The surface this nanobody covers is a patchwork of loops and short stretches of helix, rich in proline and dotted with polar and charged side chains. It belongs to a subtilisin inhibitor domain-containing protein from Crossiella.

Target sequence: MRQRLFATAAFTALFCVTGLTGLTSNAEPAQSSRLTLTIAQGEDPTPVAYRRTLTCQPPGGDHPRAVPACADLTRANGDFRRLPGDPLNPGCPRDYRPVTVTARGHWQGSPIRFQHTYANQCVLQATTGPVFDIQP

Starting nanobody: QVQLQESGGGLVEAGGSLRLSCLGSGLDFSSYAMGWFRQAPGKEREFVASITASGYTTNYADSVKGRFTISRDNAKNTVYLQMSSLKPEDTAVYYCAGATTDGDIVWGQGTQVTVSS

Predicted complex (target, then binder):
Amino acid sequence: MRQRLFATAAFTALFCVTGLTGLTSNAEPAQSSRLTLTIAQGEDPTPVAYRRTLTCQPPGGDHPRAVPACADLTRANGDFRRLPGDPLNPGCPRDYRPVTVTARGHWQGSPIRFQHTYANQCVLQATTGPVFDIQP
Amino acid sequence: QVQLQESGGGLVEAGGSLRLSCLGSGLDFSSYAMGWFRQAPGKEREFVASITASGYTTNYADSVKGRFTISRDNAKNTVYLQMSSLKPEDTAVYYCAGATTDGDIVWGQGTQVTVSS
Repeated sequence: MRQRLFATAAFTALFCVTGLTGLTSNAEPAQSSRLTLTIAQGEDPTPVAYRRTLTCQPPGGDHPRAVPACADLTRANGDFRRLPGDPLNPGCPRDYRPVTVTARGHWQGSPIRFQHTYANQCVLQATTGPVFDIQP
Repeated sequence: QVQLQESGGGLVEAGGSLRLSCLGSGLDFSSYAMGWFRQAPGKEREFVASITASGYTTNYADSVKGRFTISRDNAKNTVYLQMSSLKPEDTAVYYCAGATTDGDIVWGQGTQVTVSS
């Protein structure tokens, strides 16, 4: 009659956790920004009267004021509703001669879909500063 | 460092004309919105006119509309205020102002305009 000897080998694997305190900062590749900016007369975004391409990081495109436009968008973190505007303009006429703007594309990799109707050209300039200063 | 320097102030008779100039230095002038403000003795500084960096959009205080014209020459780093049909009420120190990329306002030293009756 068989006697089975069971040798129980307990493998105690002691994992020495050595704390690695390496402060390595891997810079992520900078995401560029590319935006198509449009202005239309009236409350409808079409027909488009003016169109410019704005690039940032670095500033460029055919936007005539790319440097300050990119600076303002950076300050607003790409949020067109938070643009600092024109600090020199204390107010605008109340005339209703609407202009409608769009911004489409990407800000540092994030998609942008912005549309807004401003009451007149003065309100557009006062609210958006260099960003929509795209007219000849 | 951004600096603005006004010139062209002086004494002029009522109904006369005067052209103010503002020279910008230490910046790319064509990138900044510019404006004119004035301060009469014993009064608060008030807005006169502004112009976008491109020059496309101008705005005026009601008190000067139709009499004053703001313009700019980006090649010369200069903004102008053409004043016409001057009135004694236009007597003030006129200041040039520029909007920096930080959203702050840079002021010139001012130039005196005196309109005599």

Residues are numbered sequentially along each chain, without an antibody numbering scheme. At the start, the binder's CDR2 lies against target Arg65, Gln121, Cys122, Gln125, Asp133 and Gln135, and its CDR3 meets Pro68, Arg75, Pro87 and Leu88. Framework Phe37 and Phe47 rest on target Leu88 and Pro90, respectively.

Every structure and outcome here is a computer prediction, with no experiment behind it. Each variant is built on, and compared with, the best design so far, called the baseline.

## Variant 1: position 30

Problem: Binder Ser30, in CDR1, only grazes target Arg65. What does the longer amide of S30Q do?

Solution: The substitution is predicted to be harmless but no help, and the baseline stays. Gln30 also just brushes Arg65, so the added length apparently finds no partner. Elsewhere, binder Thr57 loses its hydrogen bond to target Gln121.

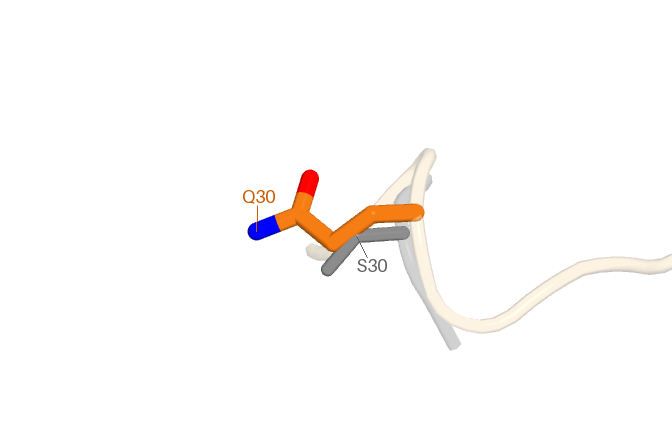
S30Q, with no target residue near enough to draw; in the close-ups the old side chain is gray, the new one orange and target residues blue. In every panel, a dashed line is a polar contact in that particular model; the description keeps to bonds found in a majority of the models.

## Variant 2: position 54

Problem: In CDR2, binder Ser54 hydrogen-bonds to target Asp133. How does S54G, which removes the side chain, fare?

Solution: The predicted effect is strongly negative, and the variant is dropped. It has no reliable modelled pose. A hydroxyl is a good donor to a carboxylate, so losing it probably costs an anchor.

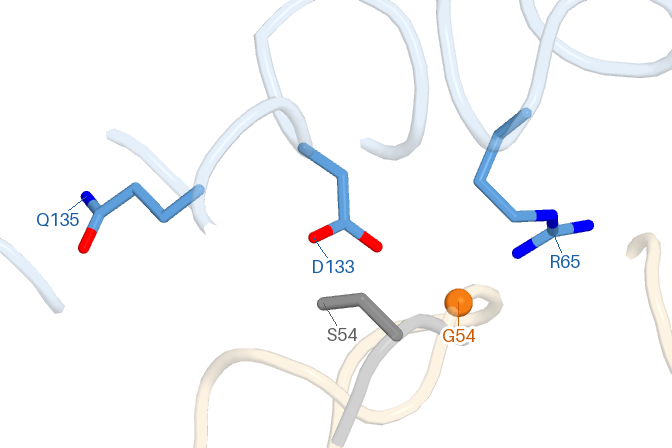
S54G with target Arg65, Asp133 and Gln135.

## Variant 3: position 33

Problem: Binder Ala33, in CDR1, makes marginal contact with target Leu88. What follows when A33S adds a hydroxyl?

Solution: A33S is predicted to be helpful and joins the baseline. Ser33 hydrogen-bonds to target Asp86, likely supplying a donor for that acid with almost no added bulk.

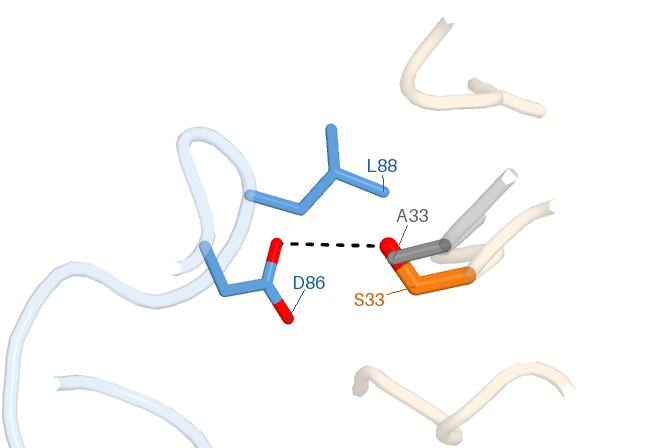
A33S with target Asp86 and Leu88.

## Variant 4: position 57

Problem: Binder Thr57, in CDR2, hydrogen-bonds to target Gln121 and lies against both it and Gln125. What is the effect of removing a methyl group with T57S?

Solution: The predicted effect is positive, and Ser57 is carried forward. It keeps only the Gln125 contact, but binder Ser54 gains a backbone hydrogen bond to target Asp133, and binder Asn59 now leans on target Asn89. The smaller residue may let the whole loop seat better.

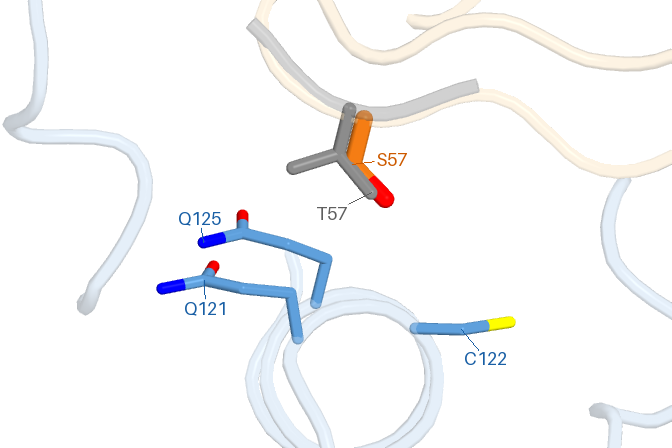
T57S with target Gln121, Cys122 and Gln125.

## Variant 5: positions 50 and 59

Problem: In CDR2, binder Ser50 rests on target Leu88. Binder Asn59 hydrogen-bonds to target Asn89 and the Gly91 backbone, and presses against Asn89 and Cys122. How do two acids, S50D + N59D, behave here?

Solution: Together they are predicted to be very harmful, so neither is kept. No dependable pose emerges. Burying charge beside a leucine or losing the amide's donor group could be responsible, but this variant cannot separate the two.

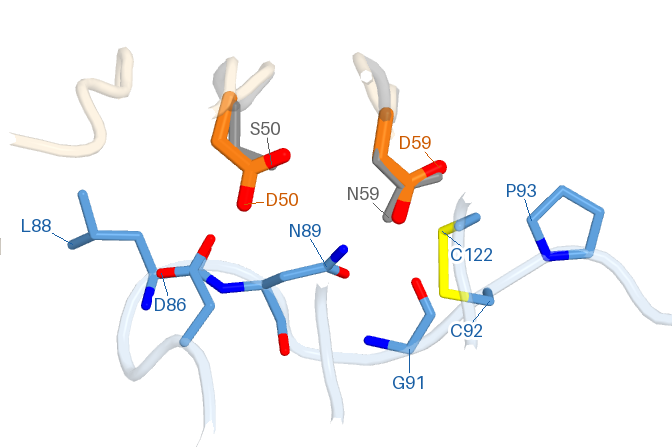
S50D + N59D laid onto the baseline pose, with target Asp86, Leu88, Asn89, Gly91 and Cys122.

## Variant 6: position 102

Problem: Binder Asp102, in CDR3, sits at the edge of contact with target Arg75. What happens with the hydrophobic D102L?

Solution: The baseline stands, because the predicted effect is sharply negative. Leu102 is just as peripheral, while binder Ala53 loses its backbone hydrogen bond to target Asp133 and binder Asn59 its packing against Asn89. The acid may offer a loose attraction to Arg75 or help shape CDR3; the local contacts do not settle it.

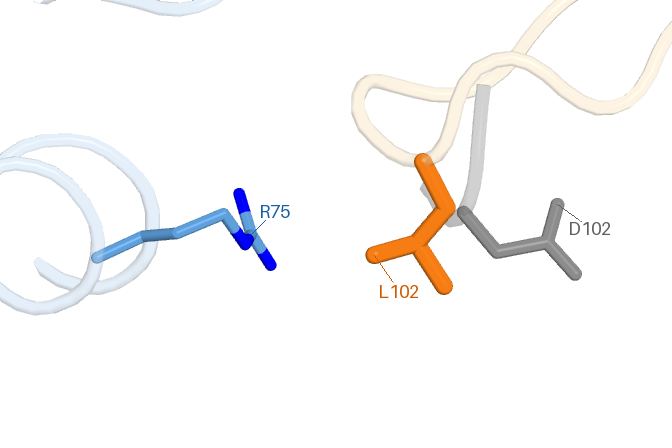
D102L with target Arg75, the old binder laid onto the new pose.

## Variant 7: position 54

Problem: Binder Ser54 now holds target Asp133 through both side chain and backbone. What does the large indole of S54W bring?

Solution: S54W is predicted to be severely harmful and is discarded. The model cannot place this binder with confidence. Like glycine, tryptophan lacks the hydroxyl, and its bulk probably crowds the site as well.

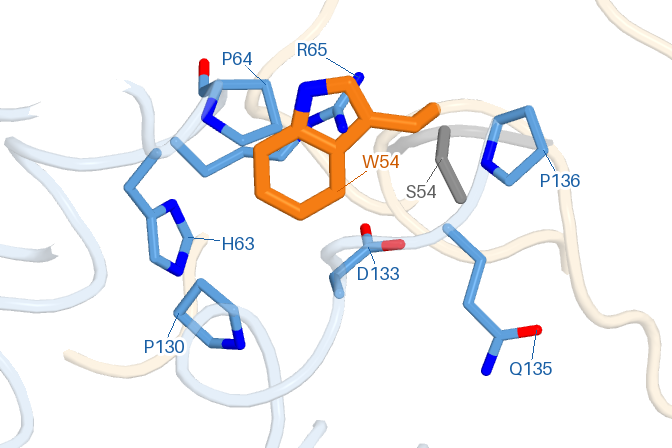
S54W laid onto the baseline pose, with target Pro64, Arg65, Asp133, Gln135 and Pro136.

## Variant 8: position 31

Problem: Binder Ser31, in CDR1, lies against target Pro68, in the region of Arg65. How does the acidic S31E compare?

Solution: The predicted effect is heavily negative, so serine remains. Glu31 still meets Pro68 but forms no salt bridge. Binder Ser54 loses its backbone hydrogen bond to target Asp133, and binder Ser57 its contact with Gln125. Perhaps the longer, charged side chain shifts the binder enough to unsettle CDR2.

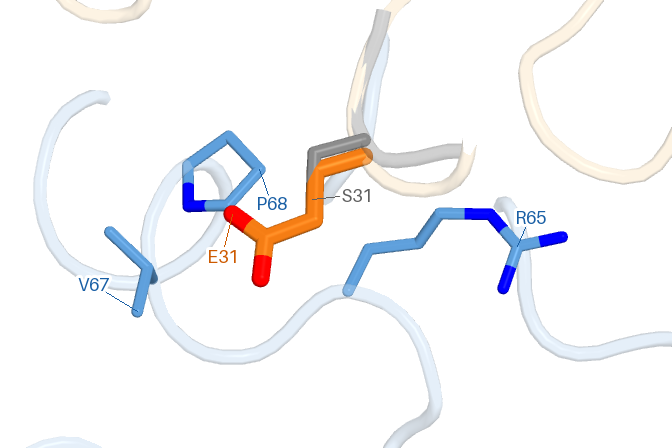
S31E with target Arg65, Val67 and Pro68.

## Variant 9: position 104

Problem: Binder Asp104, in CDR3, has no consistent contact with the target. What comes of D104G?

Solution: This substitution is predicted to be helpful, and the variant becomes the baseline. Gly104 skims target Pro87, binder Tyr32 gains contact with Pro68, and binder Ala99 lets go of Leu88. The benefit looks indirect, possibly from a freer loop backbone or the removal of an unpaired charge.

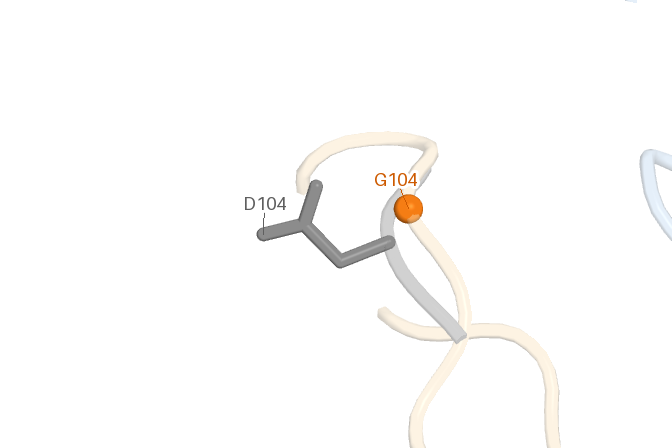
D104G, with no target residue close enough to show.

## Variant 10: position 59

Problem: Binder Asn59 still bonds to target Asn89 and the Gly91 backbone, alongside Cys122. What does N59D do by itself?

Solution: Alone, it is predicted to be highly harmful, and it is rejected. Again there is no trustworthy pose. Aspartate has nearly the same shape but cannot donate a hydrogen bond, which suggests that the neutral amide matters. This substitution could account for the result of variant 5, leaving the effect of S50D unknown.

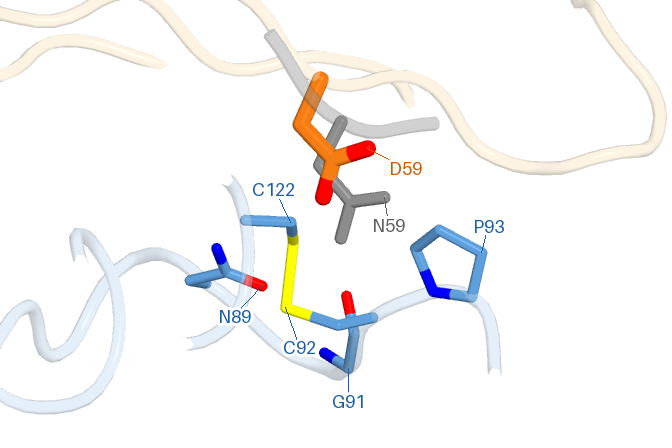
N59D with target Asn89, Gly91, Cys92, Pro93 and Cys122.

## Variant 11: positions 30 and 56

Problem: Binder Ser30 grazes target Arg65, while binder Tyr56, in CDR2, lies across Gln121 and Gln135. What is the result of S30R + Y56V?

Solution: The pair has a positive predicted effect, and both enter the baseline. Arg30 makes a backbone hydrogen bond to Arg65, and Val56 nestles against Gln125 and Gln135. A compact side chain may suit the space between these glutamines, but neither substitution is tested alone, so neither can take the credit.

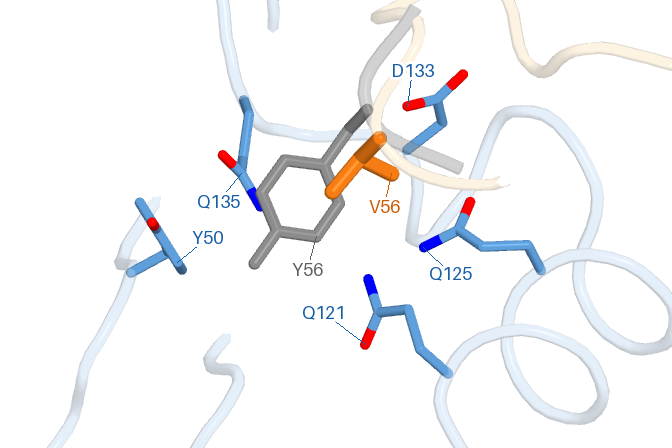
Y56V with target Gln121, Gln125, Asp133 and Gln135.

## Variant 12: positions 57 and 59

Problem: Binder Ser57 touches target Gln125, and binder Asn59 keeps its contacts with Asn89, Gly91 and Cys122. How does the site take two long, basic side chains, S57R + N59R?

Solution: The combination is predicted to be very harmful and is set aside. No convincing pose is found. The arginines plausibly overfill a close-fitting patch, and the amide at 59 is lost again, though their separate contributions are unknown.

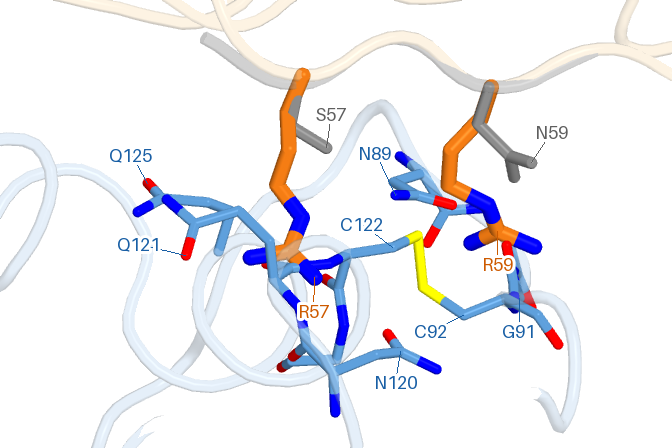
S57R + N59R laid onto the baseline pose, with target Asn89, Gly91, Gln121, Cys122 and Gln125.

## Variant 13: position 54

Problem: Besides bonding to target Asp133, binder Ser54 now touches Gln135. What about S54T, which keeps a hydroxyl and adds a methyl?

Solution: The predicted effect is strongly negative, with no credible pose, and Ser54 stays. A hydroxyl alone is evidently not enough. Taken with glycine and tryptophan, this suggests that the site needs a donor on a small, unbranched side chain.

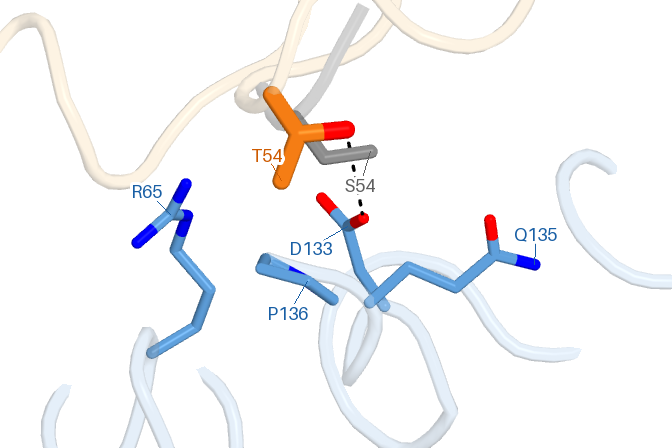
S54T with target Arg65, Asp133, Gln135 and Pro136.

## Variant 14: position 105

Problem: Binder Ile105, in CDR3, sits against target Pro87 and Leu88. What changes with the shorter I105V?

Solution: Valine is predicted to be harmless, with no real gain, so the baseline keeps isoleucine. Val105 reaches both target residues, and either branched hydrophobic side chain seems able to cover this nonpolar patch.

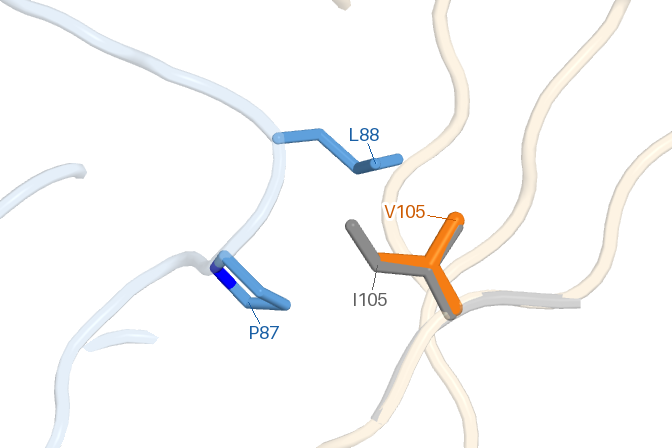
I105V with target Pro87 and Leu88.

## Variant 15: position 104

Problem: Binder Gly104 lightly touches target Pro87. How does an aromatic ring, G104W, fare here?

Solution: G104W is predicted to be severely harmful and is not adopted. Its pose is too uncertain to read contacts from. Since glycine outperforms both aspartate and tryptophan, the loop may need its flexibility or lack room for a side chain.

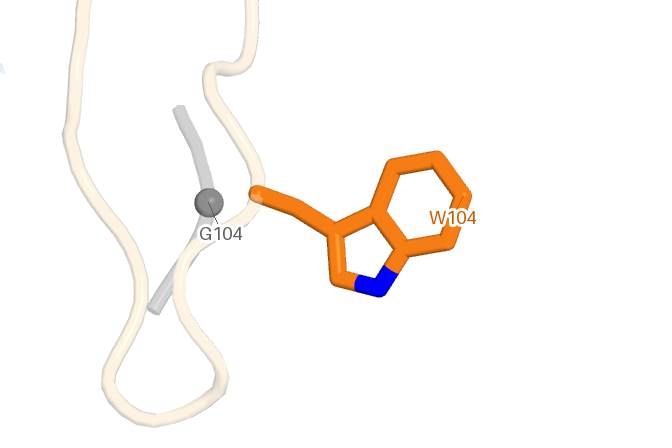
G104W, with no target residue within drawing range.

## What this target wants

The best design is variant 11, carrying S30R + A33S + Y56V + T57S + D104G. It is predicted to be far better than the start, with a confidently modelled interface.

Final nanobody: QVQLQESGGGLVEAGGSLRLSCLGSGLDFRSYSMGWFRQAPGKEREFVASITASGVSTNYADSVKGRFTISRDNAKNTVYLQMSSLKPEDTAVYYCAGATTDGGIVWGQGTQVTVSS

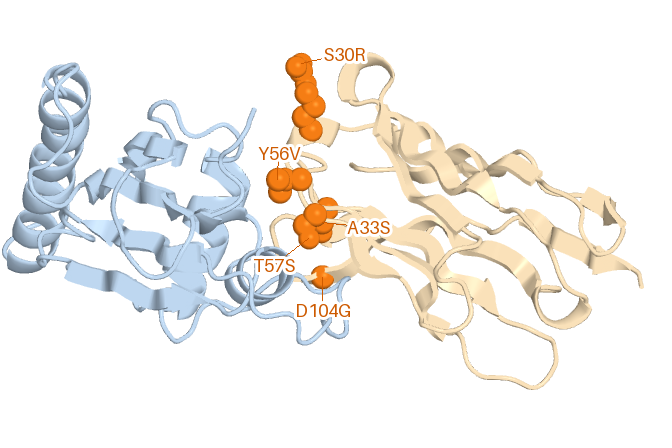
The final complex, with the target pale blue, the binder pale orange and side chains that differ from the start as orange spheres.

The predictions favor small, neutral hydrogen-bonding residues at the binder's key positions: Ser54 for target Asp133, Ser33 for Asp86, and Asn59 for Asn89 and the Gly91 backbone. Backbone hydrogen bonds from binder Arg30, Ala53 and Thr101 reach target Arg65, Asp133 and Arg75, respectively. Nonpolar cover for target Pro87, Leu88 and Pro90 comes from binder Phe37, Phe47, Ala99 and either isoleucine or valine at 105.

Around these contacts, the modelled interface prefers serine at binder positions 31 and 57, aspartate at 102 and glycine at 104, with Arg30 and Val56 supported only as a pair. The predictions argue against replacing Ser54, even with threonine, and against an acid at 31 or 59, arginines at 57 and 59 together, leucine at 102 and tryptophan at 104.